The target is a transcriptional regulatory protein from Carboxydocella.

Target sequence: MVQPLRVLLIEDDPMVVEVNQSFINMIPGFQVIGALRQGSRAVEEIRYLHPDLVILDIYLPDTNGIQVIQQIRSTALPVDVIAITAAQDSETVQQMLRFGVVDYLIKPFKFERLKQALETYLERRKQLISKEQVDQKDIDQLAVPVIVQEKLKHTELPKGLNLFTLEQVLTCLRQKAIPLTAEEVAELVGVARVTARRYLEYLEKEELIQKEIQYGSVGRPVHRYFLR

Starting minibinder sequence: SDEELLEELLERLREAGVSEDLIERFRENFGNNLLERLLEYYKGRNEEEVREKLEYYIDALDAIDDPEAREGFFERFIAFLEEYNQ

Computed backbone of the complex, before any changes:
């Protein structure tokens, strides 16, 4: 019998807490064990509750959620973090990557994206727990390609785009290995169609992906995107 | 207006497969005053911000595949609103 992963919410809005708690508790393998409105008490509550995962809103009334993540890491607490934020600038995203968040959701997000993030996290936990040693293949399945990170590190992302979602779009295209429409990418990544199109158009402009145009006898041409 | 927001919410709930019995319970308890109650809770917030909170809830409901789980999810939301406005 496998115990559910124990989730702590750090979120100041009681309605958002109720919605998130109720939603997450319906996902097999997860249980919300507490909610905290103040980031300043995060380290204390993590030590008391021993959660496996923290879902953290970066904007908190008493402190900056980036500072919360820093405190968690500086005290070496064995807990993973998923960040939820309105912040979209590349510097903030890079800070989150340096502090080892396992996922990063930009508001407004689709709950299917949160569900997907949790299910992906659970699957990765199962794969690592089931092995006594981790090989290079296991690492590669967990990591974003270094070449893409190096290229994006040297360029400024357009306003409204963030590195985590961009990397998820790239991962989606690599894993499916077939040309996808913006709508298909949006569904797989859990973002709005217009959002997915913005990422795909940026990636095509930067020559990290290619676009093919499928012409039909009726309606507008269909744009499909793929790696290379 | 409050009535337009309520009808949009109820239509979204029906599209998500929530039973008419549960929708009627919601309408009877909150339908005339839902927006006003939420605006009082969110002092200093406007109607659009409150609408965004309701859309957040509906998006979560839409992401639940099982109809019985959707019913339970909505029932807990009703209970939350009942306790919160006490």
């Amino acid at each position: 019998m496998v115990q559910p992963l124990r989730v702590l919410l750090i979120e100041d809005d009681p309605m958002v807490v109720e919605v998130n708690q109720s939603f997450i508790n319906m996902i097999p393998g997860f249980q919300v064990i507490g909610a905290l409105r103040q980031g300043s008490r995060a380290v204390e509550e993590i030590r008391y509750l021993h959660p496996d995962l923290v879902i953290l809103d970066i904007y908190l009334p008493d402190t900056n959620g980036i500072q919360v993540i820093q405190q968690i890491r500086s005290t070496a607490l064995p807990v993973d973090v998923i960040a939820i934020t309105a912040a979209q600038d590349s510097e903030t995203v890079q800070q989150m990557l340096r502090f080892g968040v396992v996922d990063y959701l930009i508001k407004p997000f689709k709950f299917e994206r949160l569900k997907q993030a949790l299910e992906t996290y659970l699957e990765r936990r199962k794969q690592l727990i089931s092995k006594e040693q981790v090989d290079q293949k296991d690492i590669d399945q967990l990591a974003v390609p270094v070449i893409v990170q190096e290229k994006l590190k040297h360029t400024e992302l357009p306003k409204g785009l963030n590195l985590f979602t961009l990397e998820q779009v790239l991962t989606c295209l690599r894993q499916k290995a077939i040309p996808l429409t913006a709508e298909e990418v949006a569904e797989l990544v859990g973002v709005a169609r217009v959002t997915a199109r913005r990422y795909l158009e940026y990636l095509e402009k930067e020559e990290l992906i290619q676009k093919e145009i499928q012409y039909g006898s009726v309606g507008r041409p269909v744009h499909r995107y793929f790696l290379r | 207006s409050d009535e337009e927001l309520l009808e949009e919410l109820l239509e979204r709930l029906r599209e998500a497969g929530v039973s008419e019995d549960l929708i009627e319970r919601f309408r009877e308890n909150f339908g005339n005053n839902l927006l006003e109650r939420l605006l009082e809770y969110y002092k200093g917030r406007n109607e659009e911000e409150v609408r965004e909170k309701l859309e957040y809830y509906i998006d979560a409901l839409d992401a639940i595949d099982d109809p019985e789980a959707r019913e339970g999810f909505f029932e807990r939301f009703i209970a939350f609103l009942e306790e919160y406005n006490q």

All structures here, and all verdicts on whether a swap strengthens, weakens or maintains binding, come from computation rather than measurement.

## Mutant 1

What does Y41→F + A60→Q + D65→R do to the starting binder, our first baseline?

It is predicted to destabilize the complex severely, leaving no reliable binding pose. In the baseline, binder Y41 rests on target P14, A60 sits against target F111, and D65 forms a salt bridge with target K115. Glutamine may crowd F111 and arginine may repel K115, but the effects cannot be separated.

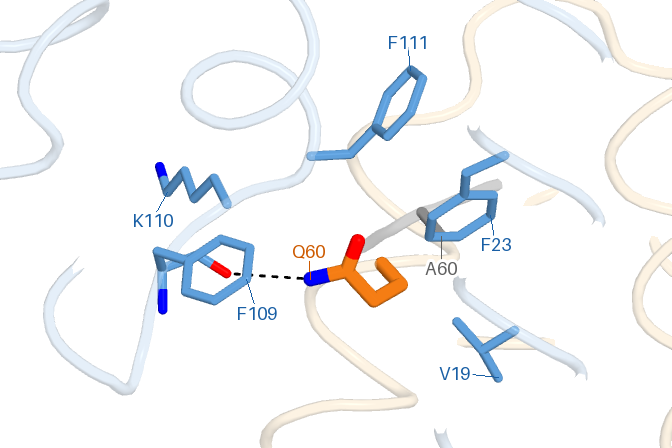
A60→Q near target V19, F23 and F111, with the old side chain gray, the new one orange and target residues blue. Throughout, dashed lines are the polar contacts of just the one model drawn; some don't hold up in repeat predictions, and the text doesn't count them.

## Mutant 2

How does Y56→V, in binder helix 4, fare?

A large destabilization is predicted, and the baseline stays. The tyrosine lies against target V16, V19, F109 and F111 and hydrogen-bonds to target N20. With valine, the binder cannot be placed with confidence, probably because this short side chain can neither span the hydrophobic patch nor supply the hydrogen bond.

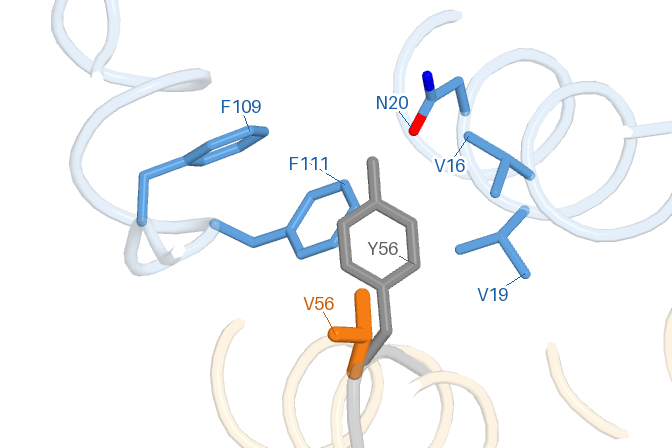
Y56→V laid onto the baseline pose, with target V16, V19, N20, F109 and F111.

## Mutant 3

What comes of A60→Y + R76→N?

The pair is predicted to destabilize the complex greatly and is dropped. No dependable pose emerges, so the old contacts are the only guide. Tyrosine may be too bulky where alanine met target F111. Asparagine, shorter than arginine and uncharged, cannot keep binder R76's salt bridge to target E18 and may miss its hydrogen bond to S22.

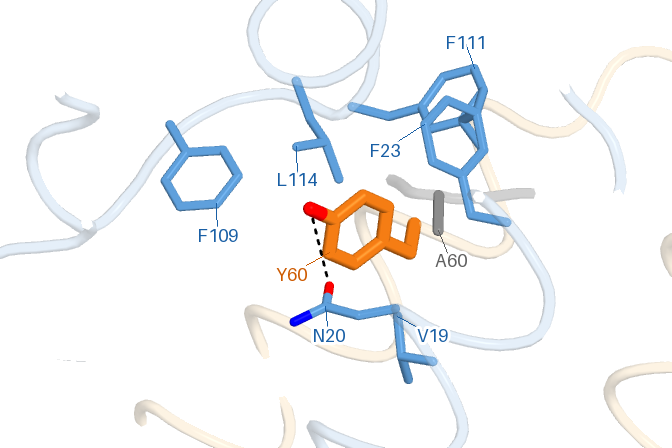
A60→Y among target V19, N20, F23, F109, F111 and L114.

## Mutant 4

What is the effect of F80→L, in binder helix 5?

The modelled complex is destabilized, so F80 stays. Its ring covers target P14, M15 and E18, whereas leucine, though still hydrophobic, no longer reaches E18. Elsewhere, binder R45 gains a salt bridge to target D12, but Y56 loses target V16 and D59 loses its hydrogen bond to the backbone of target F111. A broader side chain seems to suit position 80.

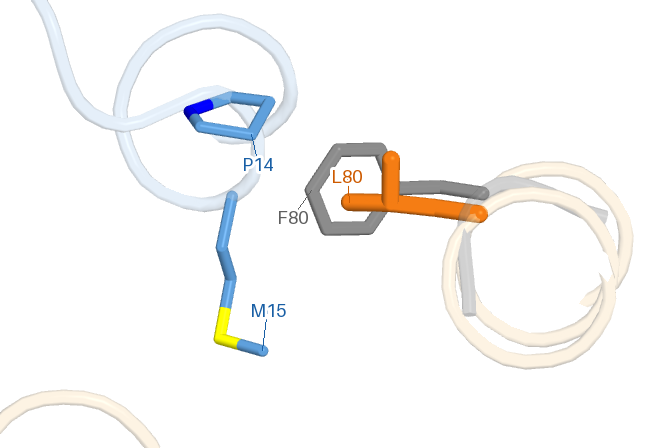
F80→L beside target P14 and M15, with the old binder laid onto the new pose.

## Mutant 5

How does the complex respond to F73→R?

Prediction has it sharply destabilized, and the swap is discarded. From helix 5, binder F73 presses against target S22, F23 and M26. The mutant has no trustworthy pose, plausibly because burying arginine's charge against this largely nonpolar surface is costly.

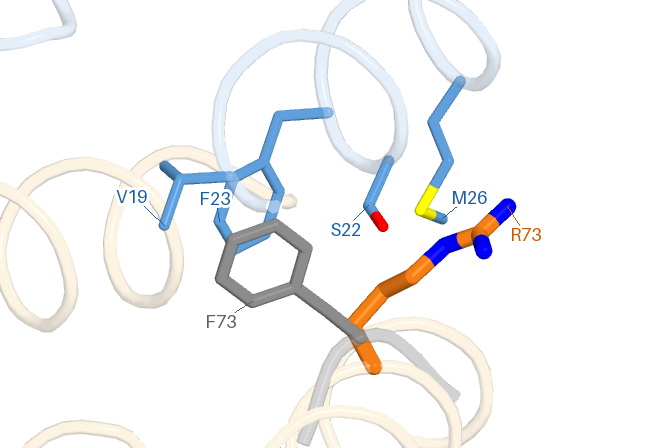
F73→R with target V19, S22, F23 and M26.

## Mutant 6

What about Y57→R + A60→V, both in helix 4?

Together they are predicted to destabilize the complex heavily, so neither is kept. Binder Y57 originally touches target V19, and A60 touches target F111, while the mutant's placement is uncertain. A charge beside V19, a branched side chain in alanine's small space, or both could be responsible.

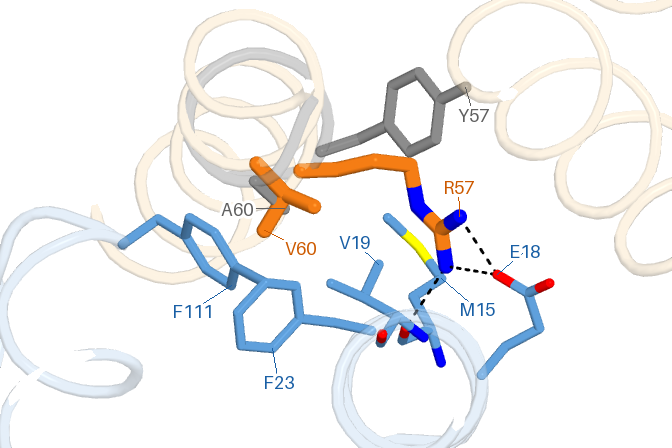
Y57→R + A60→V near target M15, E18, V19, F23 and F111.

## Mutant 7

What happens with Y56→N?

The computed result is a strong destabilization, with no convincing pose, and Y56 remains. Asparagine can form hydrogen bonds, but lacks the ring that covers target V16, V19, F109 and F111, and may not reach N20. Since valine also fares badly, this site appears to need tyrosine's size and aromatic surface.

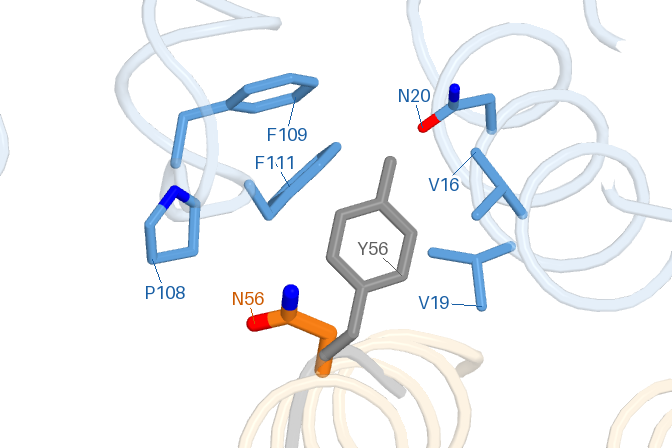
Y56→N with target V16, V19, N20, P108, F109 and F111.

## Mutant 8

What does N85→T, near the binder's C-terminus, do?

It is predicted to stabilize the complex, and this mutant becomes the baseline. Neither asparagine nor threonine makes lasting contact with the target from this loop position, so the contacts do not explain the gain.

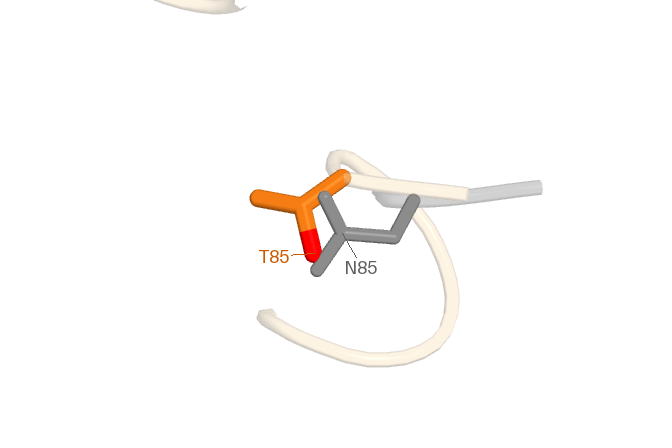
N85→T, with no target residue close enough to draw.

## Mutant 9

How does Y57→M + D59→Y + A63→L compare with the new baseline?

Its complex is predicted to be far less stable, and the swaps are set aside. Binder M57 only grazes target V19. Y59 keeps the hydrogen bond to the backbone of target F111 and reaches F23, but gives up aspartate's salt bridge to K110. L63 touches target F23 and F111, as alanine did.

Meanwhile, binder Y56 leaves target V16, F109 and F111 for F23. The added bulk may shift helix 4 and unseat that tyrosine.

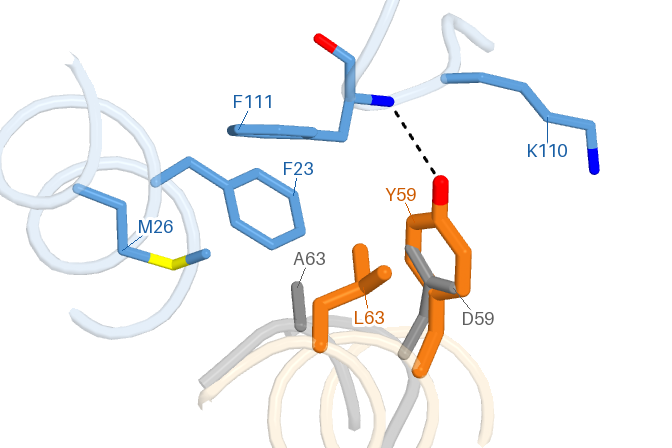
D59→Y + A63→L near target F23, M26, K110 and F111, with the old binder laid onto the new pose.

## Mutant 10

Where does Y41→F + Y57→M + F80→W lead?

The combination stabilizes the predicted complex, and all three swaps join N85→T in the baseline. Each keeps its target partners: F41 meets P14, M57 meets V19, and W80 covers P14, M15 and E18. Binder K53 gains packing against target D13, and F77 against target V19, although R76 loses its hydrogen bond to target S22.

The tyrosine hydroxyls at 41 and 57 look dispensable. Tryptophan's wider ring may cover its patch better, which would fit the poorer result with leucine, but no single swap can be credited.

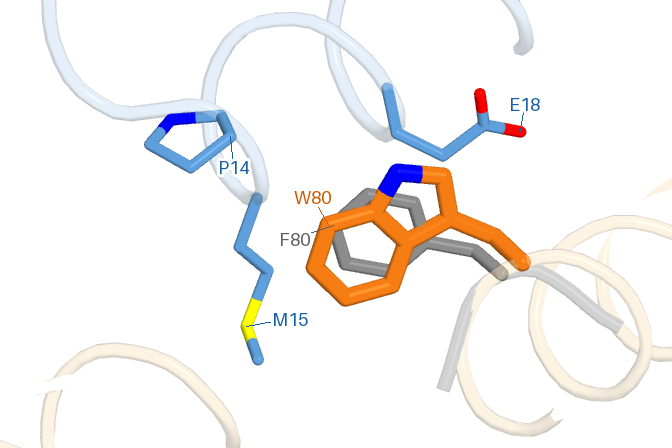
F80→W against target P14, M15 and E18.

## Mutant 11

What follows from K53→N + D59→F + G72→W?

A major destabilization is expected, so the baseline holds. At binder position 53, a salt bridge to target D13 becomes a hydrogen bond. F59 still touches target F111 but loses the bond to its backbone and the contact with K110. Binder D65 also loses its salt bridge to target K115.

W72 now leans on target M26, which glycine hardly reached, and binder R45 pairs with target D12 and D13. These additions apparently cannot make up for the lost polar contacts.

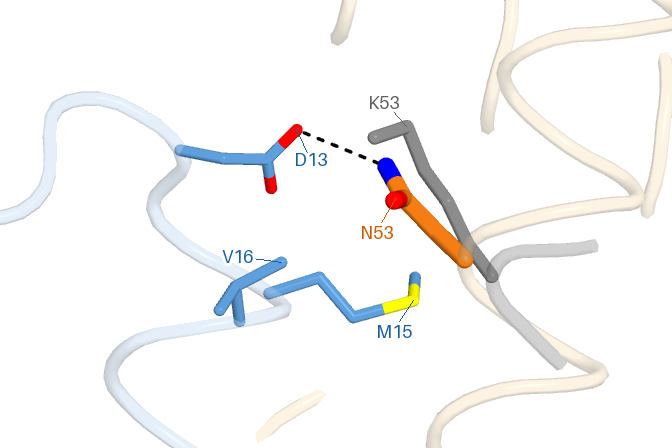
K53→N beside target D13, M15 and V16.

## Mutant 12

How does A60→M + A63→M turn out?

It is predicted to destabilize the complex by a wide margin, and both alanines stay. Binder M60 reaches target V19 and F23 as well as F111, while M63 keeps F111 but loses F23 and E112. Binder Y56 and D59 both stop packing against target F111, and Y56 also leaves V16. The long methionines probably prop helix 4 away from the surface its other residues need.

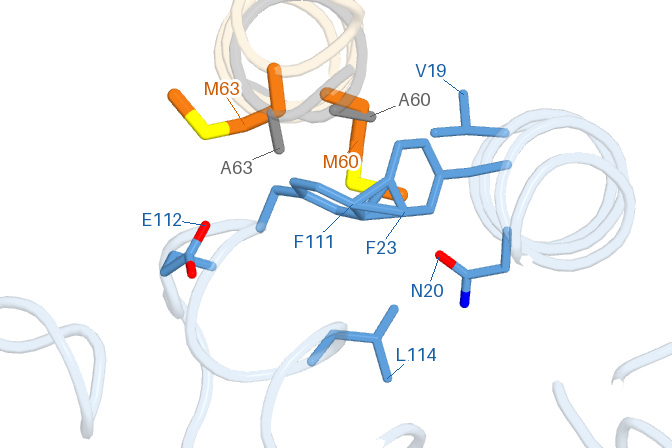
A60→M + A63→M among target V19, N20, F23, F111, E112 and L114.

## Mutant 13

What is the result of L38→V + A60→Q + I64→V?

The complex is computed to be severely destabilized, with no credible pose, and nothing is carried forward. In the baseline, binder L38 only brushes target M15, A60 meets target F111, and loop residue I64 lies on target F23 and M26. Shortening I64 could weaken that packing, and glutamine may again crowd position 60, though neither effect is isolated.

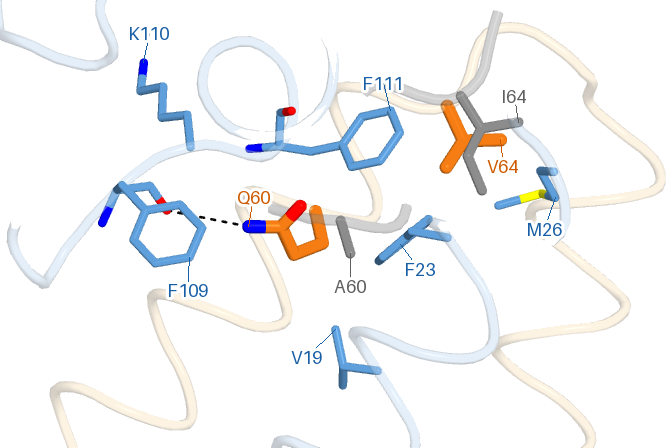
A60→Q + I64→V near target V19, F23, M26 and F111.

## Mutant 14

What do we get from R25→Y + E83→R?

Stabilization is predicted, and both swaps enter the baseline. Position 25 in binder helix 2 and position 83 in helix 5 have no persistent target contact before or after. The packing of binder K53 on target D13 and of F77 on target V19 actually disappears, leaving the improvement unexplained by contacts.

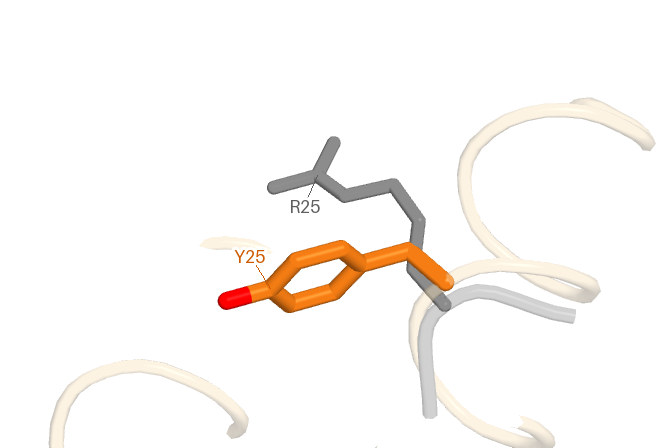
R25→Y, with no target residue near enough to show.

## Mutant 15

Does E40→A change anything?

Predicted stability stays about the same, and the baseline keeps E40. Neither side chain steadily engages the target from this spot in helix 3, which may be why removing the charge matters little.

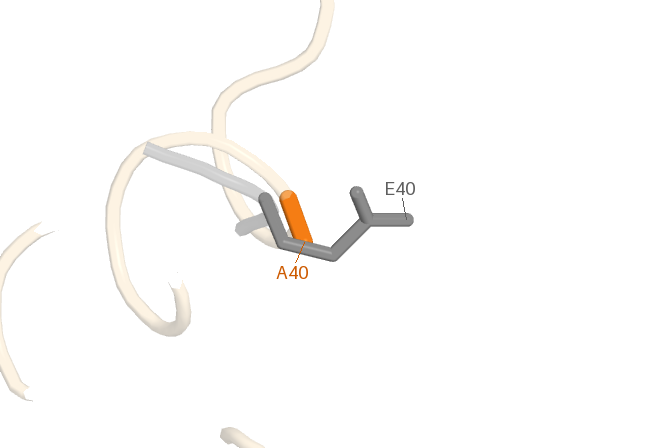
E40→A, with no target residue within drawing range.

## Mutant 16

What does A69→Q, in helix 5, bring?

It leaves the modelled complex about as stable as before and is not adopted. Alanine scarcely reaches target M26, whereas the longer glutamine lies against it. That contact may be worth no more than the cost of holding a flexible polar side chain still.

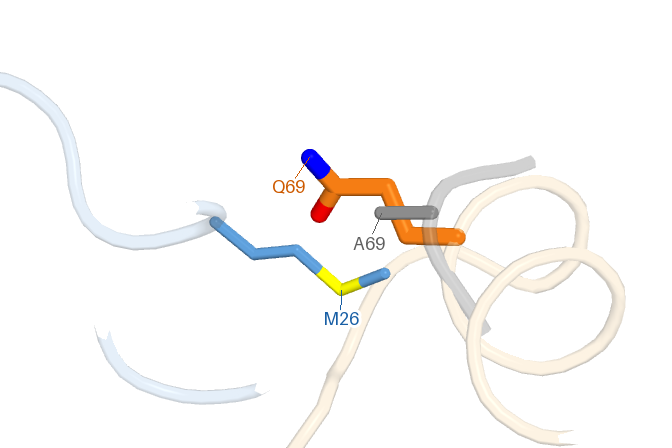
A69→Q beside target M26.

## Mutant 17

How does the charge reversal R76→E play out?

No clear change in stability is predicted, so R76 remains. In this baseline it only skims target E18 and S22. Glutamate brings a like charge close to E18 but hydrogen-bonds to S22, and binder Y42 gains contact with target P14. These effects may roughly cancel.

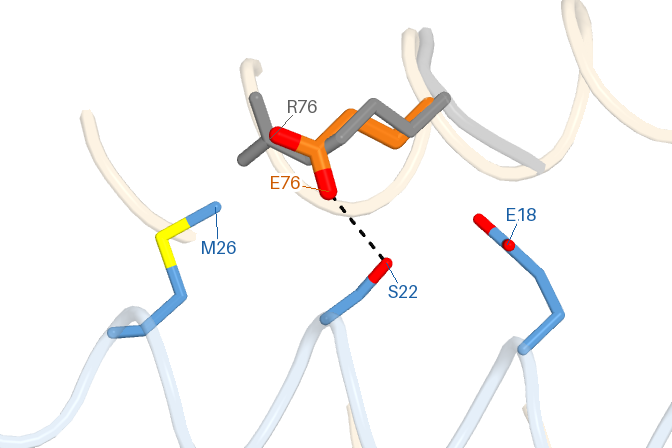
R76→E with target E18, S22 and M26.

## The resulting design

Which design comes out best overall?

It is mutant 14, which carries R25→Y + Y41→F + Y57→M + F80→W + E83→R + N85→T. Its complex is confidently modelled and predicted to be far more stable than the starting one.

Final sequence: SDEELLEELLERLREAGVSEDLIEYFRENFGNNLLERLLEFYKGRNEEEVREKLEYMIDALDAIDDPEAREGFFERFIAWLERYTQ

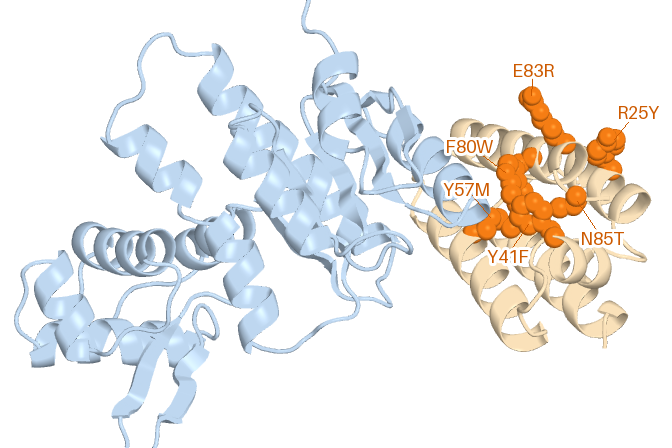
The whole final complex, with the target pale blue, the binder pale orange and side chains that differ from the start as orange spheres.

## Design lessons

What does this target want from a binder?

The predictions favor aromatic side chains on its hydrophobic surface. Binder Y56 spans target V16, V19, F109 and F111 and hydrogen-bonds to N20, while binder F73 covers target V19, S22, F23 and M26. A large ring at binder position 80 suits target P14, M15 and E18. Single swaps support all three positions, and binder F41, M57, I64 and F77 add nonpolar packing around them.

They also favor alanine at binder positions 60 and 63, facing target F111. Every mutant that enlarges either is predicted to bind far more weakly, although each carries more than one swap.

The favored designs keep complementary polar partners too: binder Y42 and K53 with target D13, binder D59 with target K110 and the F111 backbone, and binder D65 with target K115. None of these is tested alone.

The predictions thus argue against shrinking the rings at 56 or 80, putting arginine at 73, adding bulk at 60 or 63, and trading D59's polar contacts for an aromatic ring.